Recognition of a BolA family protein by a minibinder

A tryptophan, the only one in this BolA family protein from Dictyostelia, lies on a strand at one end of the site examined here. From it the site runs along the edge of a sheet and across a neighbouring helix, mixing lysines, leucines and exposed backbone. The binder is a 73-residue minibinder.

Target sequence: MVITTQILESRLKETFKDEKDKITIEDLSGGCGAKFQIIIGSDQFTGLGLLERHRLVNNLISDFMNDIHAVQLKTWTLSQYDEKIKQL

Starting binder: DEEELDKIFEKLEKLLERGDEKEIDEYLKKNGFARIEKEEGNYYSYFYPKDGKLPFIIMVNPKEKELDLEFFN

Co-folded model of the target and the binder:
């Protein structure tokens, strides 16, 4: 099964439900579904260390990892997202 | 082991706020990370091969004080 950005976004929205939450997903394999960058901006990360944030997100998508080669995660607070997304 | 990695990341977050590439590099190498030739822009990559755990790469940007994790299958 080829995993799409839309599939990943739908899964992540089950947890990141706030209208202020930001989810940006890019397929880095040219549409082949092999490698993704996932950027999440949410204040649910406030008070969590970096490893803890990544574990949270990784647990939400772990069942897709058999169909994906690699995932690069960025886990930002909302203010970090607004600032840092411009630099991509 | 799990608590060891958590403590490593706690200090890494503090070092990242300082933004000193040399301090970050020395700390990661001391704690079992191996620097690898996977660089994009100002990101430097380190591999964590700890036995009994899934391997991962951290990608560090000292100038922008950023850290990304990359997981593999």
């Amino acid at each position: 099964m080829v995993i799409t950005t839309q599939i990943l976004e739908s899964r992540l929205k089950e947890t990141f439900k706030d209208e202020k939450d930001k989810i940006t997903i890019e397929d880095l394999s040219g549409g082949c579904g092999a490698k993704f960058q996932i950027i999440i901006g949410s204040d649910q990360f406030t008070g969590l260390g970096l490893l803890e944030r990544h574990r949270l997100v990784n647990n939400l998508i772990s069942d897709f990892m058999n169909d994906i080669h690699a995932v690069q995660l960025k886990t930002w607070t909302l203010s970090q997202y607004d600032e840092k997304i411009k630099q991509l | 082991d799990e608590e060891e990695l958590d403590k490593i990341f706690e200090k890494l977050e503090k070092l990242l706020e300082r933004g000193d590439e040399k301090e970050i590099d020395e700390y990661l190498k001391k704690n079992g990370f191996a620097r690898i030739e996977k660089e994009e822009g100002n990101y430097y990559s380190y591999f964590y091969p700890k036995d009994g755990k899934l391997p991962f790469i951290i990608m560090v940007n000292p100038k922008e004080k950023e850290l990304d994790l990359e997981f593999f299958n």

All structures and outcomes here are computed rather than measured, and the shifts in binding reflect how a predictive model rates each interface.

The binder's third strand pairs with the target's sheet, with backbone hydrogen bonds from binder Leu69 to target Leu73 and from binder Phe71 to target Val71. The binder's first helix rests on target Leu50 and Leu51, while binder Glu66 reaches the tryptophan, Trp76. Each variant is compared with the parent, the best design up to that point.

Changing binder Glu13 to Lys is predicted to weaken binding. In the parent, this residue of the first helix lies against target Gly49 and Leu50 and accepts a hydrogen bond from the Leu50 backbone. Lysine cannot accept that bond, which may matter, but the variant has no reliable modelled placement, so its contacts cannot be read.

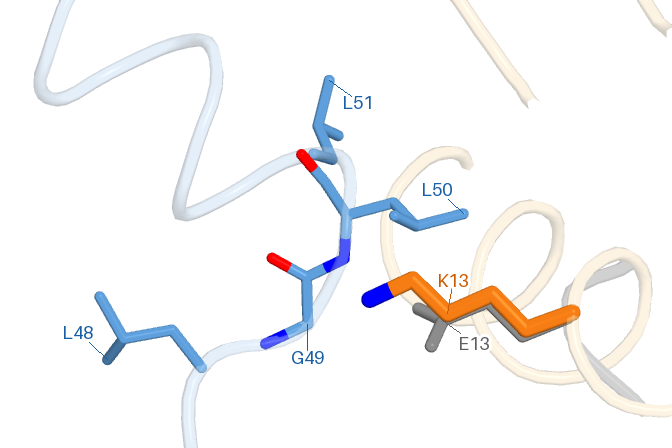
Glu13 to Lys, laid onto the parent's pose near target Gly49, Leu50 and Leu51, with the old side chain gray, the new one orange and target residues blue. Here and below, any dashes link polar atoms that lie close in one sampled model; only those that persist from model to model count as bonds in the text.

Binder Glu13 to Gly is predicted to be harmful. With no side chain, the position keeps no lasting contact with the target. Glycine also tends to destabilize helices, so the cost could lie in the binder's fold as well as in the lost packing and hydrogen bond. Glu13 stays.

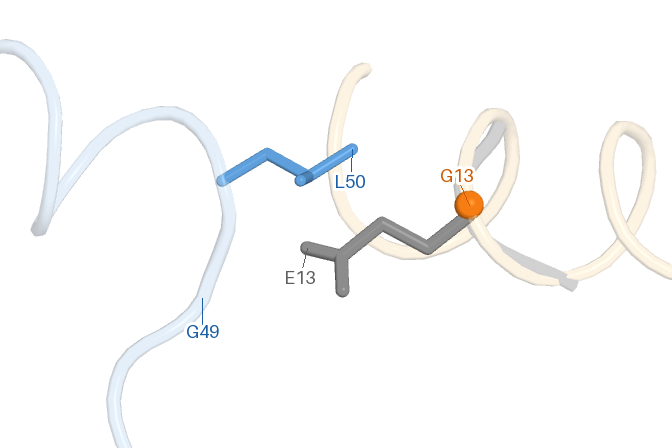
Glu13 to Gly, beside target Gly49 and Leu50.

Together, binder Glu2 to Asp and Leu69 to Met are expected to enhance affinity. Near the binder's amino terminus, Glu2 only grazes target Arg55, whereas Asp2 forms a salt bridge with it. On the pairing strand, Met69 keeps the leucine's backbone bond to target Leu73 and its packing on His54, and also reaches Leu51, as suits a longer, more flexible nonpolar chain. Either change could be responsible, and both pass into the new parent.

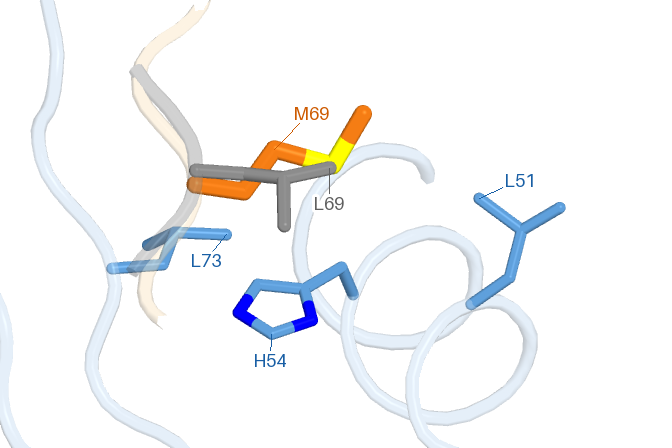
Leu69 to Met, with target Leu51, His54 and Leu73.

With binder Asp68 changed to Ser, predicted binding is stronger. The aspartate, also on the pairing strand, forms a salt bridge with target Lys74. Serine gives this up but still packs against the lysine, and it hydrogen bonds to the backbone of target Leu73. A small hydroxyl may fit between the strands better than a carboxylate. Elsewhere, binder Phe9 gains contact with target Leu50, while binder Glu13 loses its hydrogen bond and Glu66 its salt bridge to target Lys84, so neither link appears indispensable. Ser68 is kept.

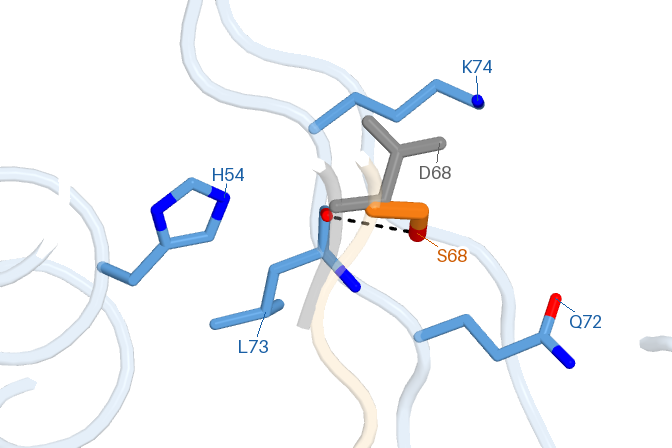
Asp68 to Ser, among target His54, Gln72, Leu73 and Lys74.

Binder Ile36 to Leu, combined with Glu64 to Ile, is predicted to be helpful. Both lie in loops, and position 36 stays clear of the target with either residue. Ile64 retains a backbone hydrogen bond to target Lys84 and adds packing on Gln87, while binder Glu66 recovers its salt bridge with Lys84 but loses some packing. The contacts point toward position 64, although an effect of Leu36 within the binder cannot be excluded. Both changes are carried forward.

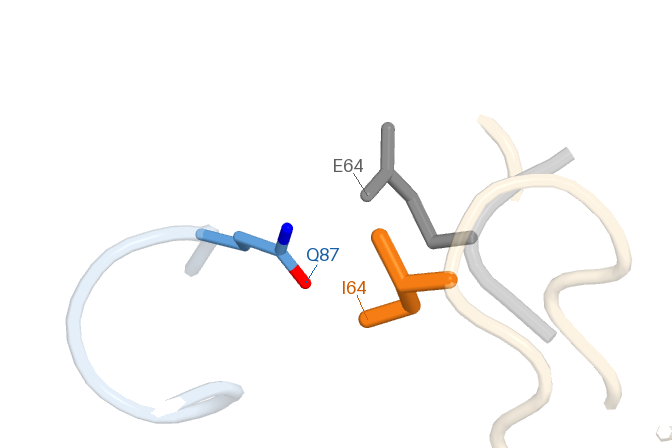
Glu64 to Ile, next to target Gln87.

Returning binder Asp2 to Glu is predicted to be harmless, with no clear gain. In this parent the aspartate only brushes target Arg55, and the glutamate does the same. The earlier salt bridge thus seems to be a loose one, which hints that Met69 was the more useful change of that pair. The parent retains Asp2.

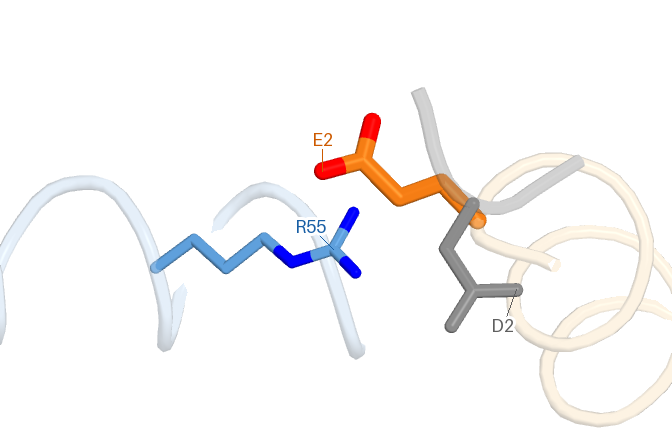
Asp2 to Glu, near target Arg55.

Binder Glu70 to Tyr is predicted to weaken binding greatly. From the pairing strand, the glutamate forms a salt bridge with target Lys35, hydrogen bonds to Gln72 and packs on Ala70 and Gln72. Tyrosine packs on the same residues and on Val71, but loses both the charge pairing and the hydrogen bond; the bridge from binder Glu66 to target Lys84 also goes. Extra surface contact apparently cannot replace a well-placed carboxylate.

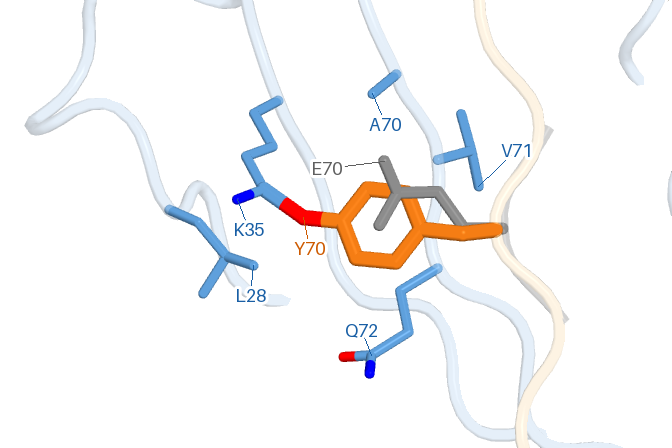
Glu70 to Tyr, with target Leu28, Lys35, Ala70, Val71 and Gln72.

The pairing of binder Glu13 to His with Glu70 to Met is predicted to be severely damaging. His13 rests on target Leu50 just as the glutamate does in this parent. Met70 touches only target Ala70, leaving Lys35 and Gln72 without their acidic partner, and binder Glu66 loses its polar links to target Trp76 and Lys84. Position 70 is the likelier cause, but the histidine may contribute.

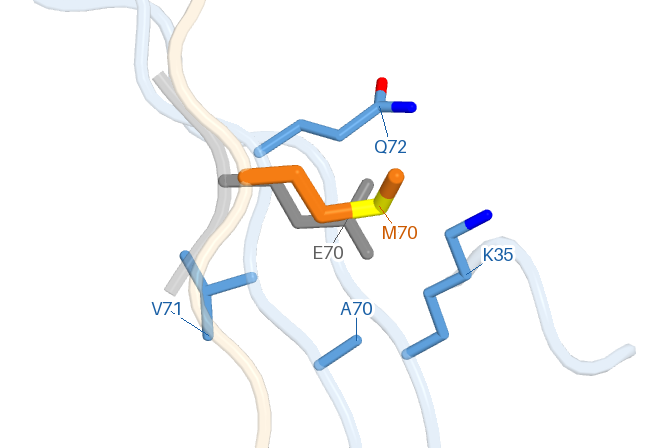
Glu70 to Met, with target Lys35, Ala70, Val71 and Gln72.

Binder Glu70 to Leu together with Phe72 to Met is expected to reduce affinity. Leu70 packs on target Gln72 but offers Lys35 no charge. Near the end of the strand, the Phe72 ring sits on target Ala70, whereas methionine only skims Ala70 and His69. Both changes give up contacts, and their shares cannot be separated. Nor do the contacts clearly show why this loss is milder than with Tyr70 or Met70.

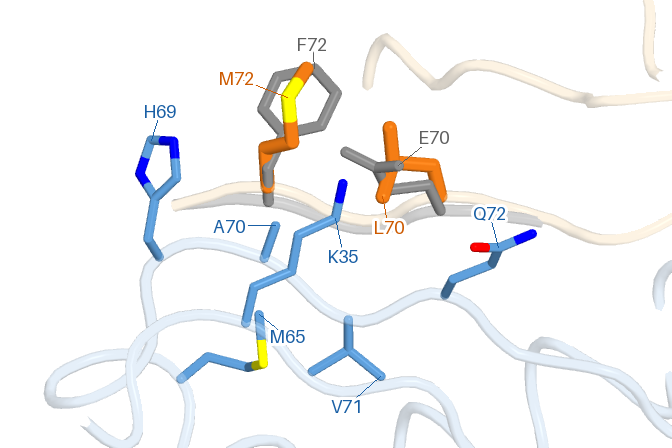
Glu70 to Leu and Phe72 to Met, with target Lys35, His69, Ala70 and Gln72.

Shortening binder Glu66 to Asp is predicted to strengthen binding. The glutamate, early in the pairing strand, packs on target Trp76, hydrogen bonds to it and forms a salt bridge with Lys84. Aspartate preserves all of this, adds a salt bridge with target Lys74 and packs on Lys84, although binder Ile64 loses its backbone bond to that residue. The shorter chain seems to hold the charge where both lysines can share it, giving Lys74 an acidic partner again. This variant becomes the parent.

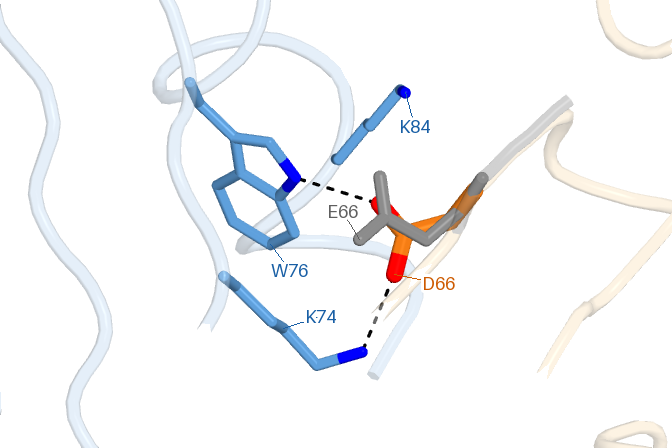
Glu66 to Asp, with target Lys74, Trp76 and Lys84.

Binder Glu70 to Pro is predicted to be very harmful. Proline makes only glancing contact with target Val71 and Gln72, and the bridge to Lys35 is gone. Binder Leu5, Met59 and Ser68 also lose contacts, with target Leu51, Gln72 and Leu73 respectively. Beyond removing the charge, the ring constrains the backbone and lacks an amide hydrogen, so it probably distorts the pairing strand.

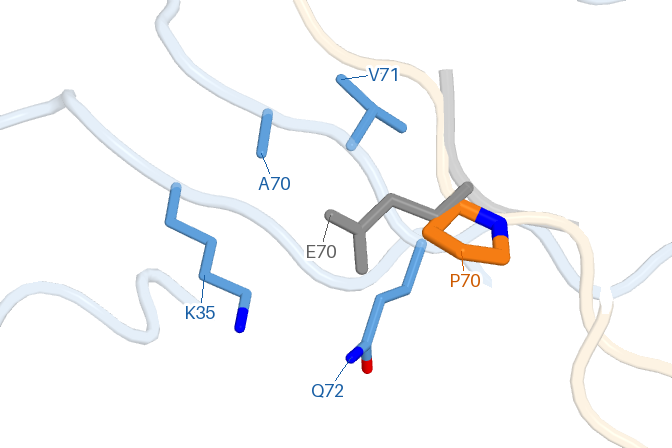
Glu70 to Pro, with target Lys35, Ala70, Val71 and Gln72.

Binder Lys63 to Arg is predicted to be tolerated, leaving binding about level. The lysine, in the loop before the pairing strand, has no persistent target contact, and arginine just reaches target Gln87. The charge is the same and the new contact marginal, so Lys63 remains.

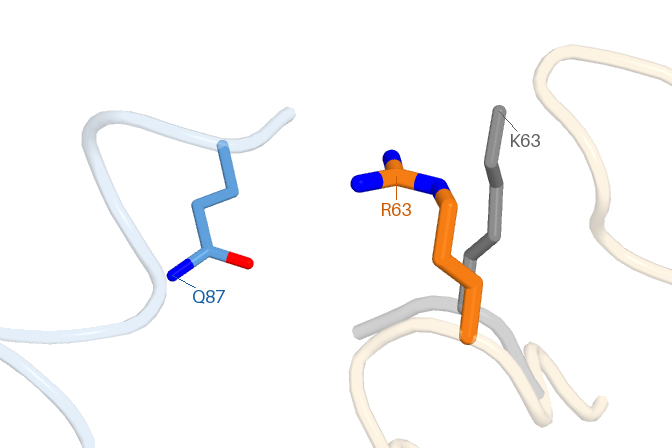
Lys63 to Arg, near target Gln87.

When binder Ser68 is changed to Leu, predicted binding is much weaker. The binder adopts a different pose, in which Leu68 lies against target His69, away from the serine's partners Leu73 and Lys74. A branched nonpolar side chain cannot make the serine's hydrogen bond and may be too bulky for the original arrangement.

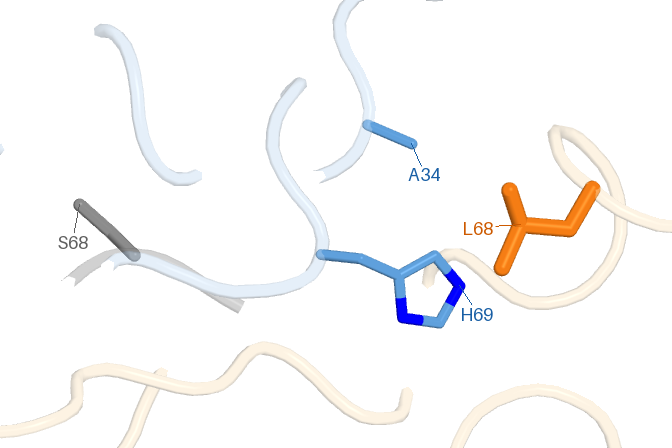
Ser68 to Leu, with the old binder laid onto the new pose, near target Ala34 and His69.

Binder Pro55 to Glu is predicted to have little effect on binding. Neither residue at this loop position engages the target. Binder Asn73 picks up packing on target Met65, without evident benefit, and the change is not kept.

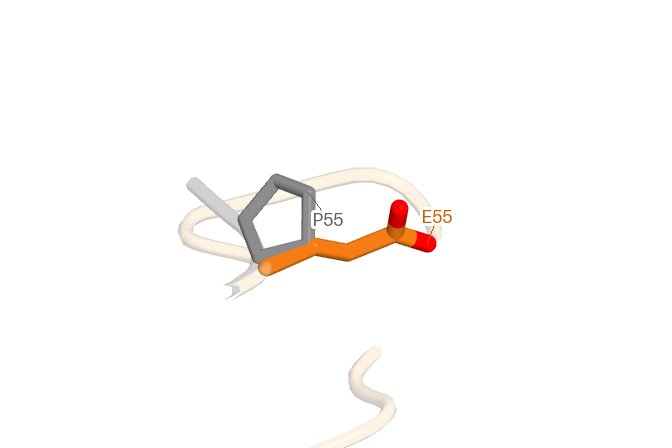
Pro55 to Glu, with no target residue close enough to be drawn.

Binder Phe9 to Trp along with Phe72 to Tyr is expected to reduce affinity sharply. In the first helix, Trp9 extends the phenylalanine's contact with target Leu51 to Leu50, and on the strand Tyr72 touches target His69 as well as Ala70. However, binder Ser68 trades its bond to the target Leu73 backbone for one to Lys74, and binder Glu70 lifts off target Ala70. The larger rings may nudge the strand out of position, though neither can be singled out.

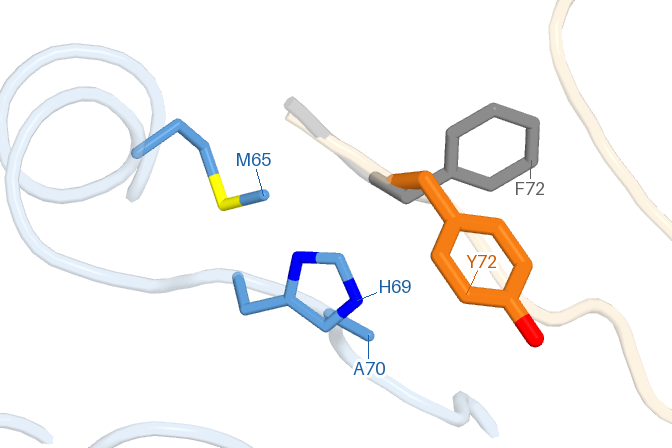
Phe72 to Tyr, with target Met65, His69 and Ala70.

Changing binder Leu67 to Met and Ser68 to Trp is predicted to be highly damaging. Met67 packs on target Leu50 as the leucine does. Trp68 lies across target Gln72 and Lys74 and lacks the serine's bond to the Leu73 backbone. Binder Tyr43 and Asp66 lose their links to target Lys74, and binder Met59 leaves Gln72. Crowding by the indole is the likely explanation, in line with the Leu68 result, although Met67 is not tested alone.

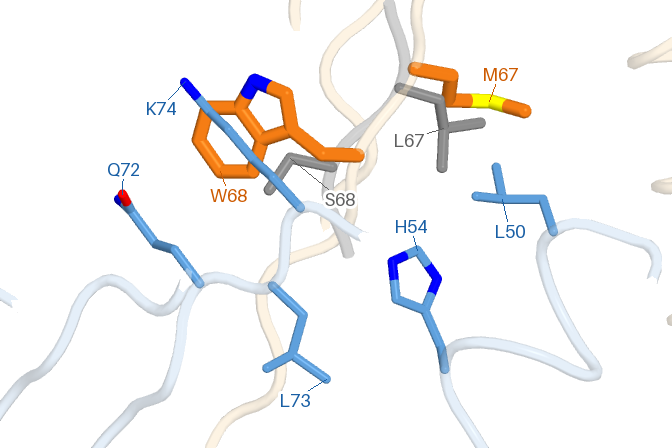
Ser68 to Trp and Leu67 to Met, with target Leu50, His54, Gln72, Leu73 and Lys74.

Binder Glu37 to Pro, combined with Pro55 to Glu, is predicted to be neutral. Both loop positions stay off the interface before and after. Proline seems acceptable here, in contrast to position 70 of the pairing strand, but the parent is unchanged.

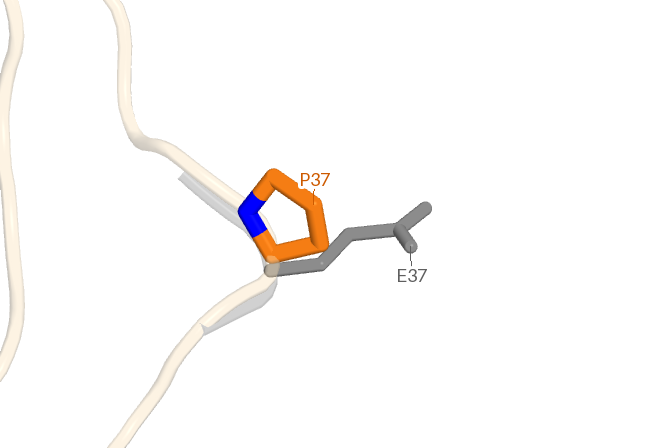
Glu37 to Pro, with no target residue near enough to show.

For binder Glu39 to Asp, predicted binding is about the same. This is the shortening that is favored at position 66, but in this loop neither acid has a steady target partner, so moving the charge achieves little. Glu39 is retained.

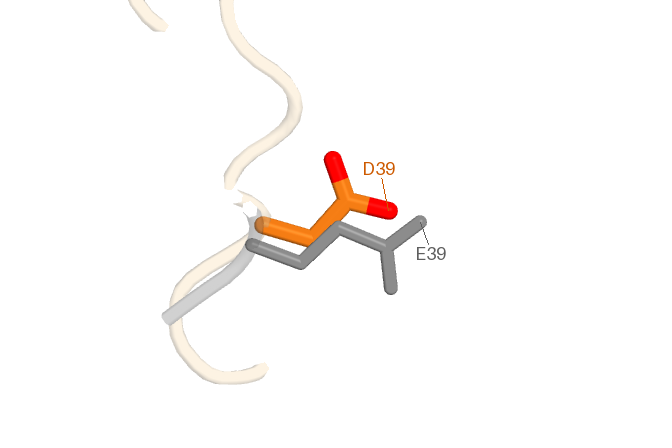
Glu39 to Asp, with no target residue within drawing range.

Binder Glu26 to Lys together with Pro55 to Glu is predicted to be harmless but no improvement. Position 26 lies in the second helix and, like position 55, makes no sustained contact with the target. Even a charge reversal appears to pass unnoticed there, and neither change is adopted.

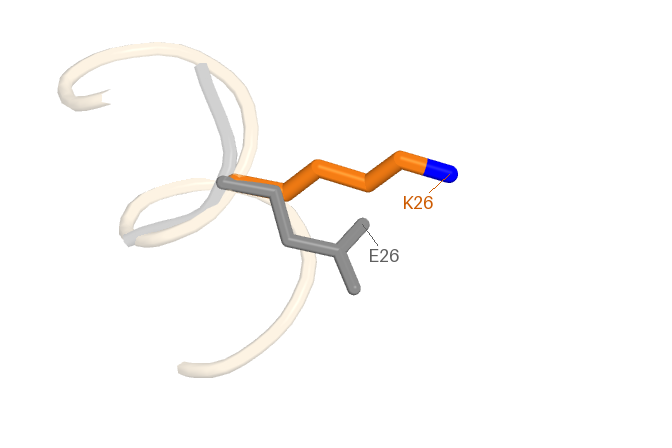
Glu26 to Lys, with no target residue close enough to appear.

The best design overall is the parent established by Glu66 to Asp, which also carries Glu2 to Asp, Ile36 to Leu, Glu64 to Ile, Asp68 to Ser and Leu69 to Met. Its interface is modelled with confidence, and its predicted binding is far stronger than that of the starting design.

Final binder: DDEELDKIFEKLEKLLERGDEKEIDEYLKKNGFARLEKEEGNYYSYFYPKDGKLPFIIMVNPKIKDLSMEFFN

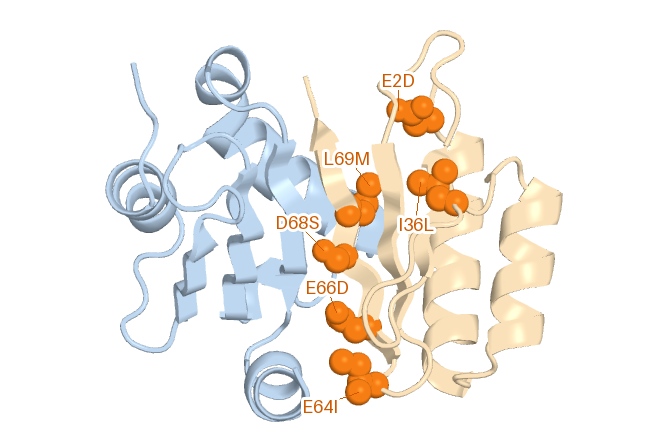
The final complex, with the target pale blue, the binder pale orange and the side chains that differ from the start as orange spheres.

Against this target, the predictions favor an undistorted strand that pairs with the backbone of target Val71 and Leu73. Along it, binder position 66 does best with a short acid between target Lys74, Trp76 and Lys84, position 68 with a small hydroxyl, and position 70 with a glutamate facing target Lys35 and Gln72. Nonpolar side chains suit the target's helix: binder Met69 and Phe71 meet His54, while Leu5, Phe9 and Leu67 cover Leu51 and Leu50. Glutamate is preferred at binder position 13, beside target Leu50. The support for Met69, for Ile64 against target Gln87 and for Phe72 on target Ala70 comes only from paired changes.

The predictions disfavor bulk at binder position 68, loss of the acid at position 70, lysine or glycine at position 13, and enlarging the rings at positions 9 and 72 together. Changes away from the interface mostly make little predicted difference, and added packing is a poor trade when it displaces the polar contacts along the strand.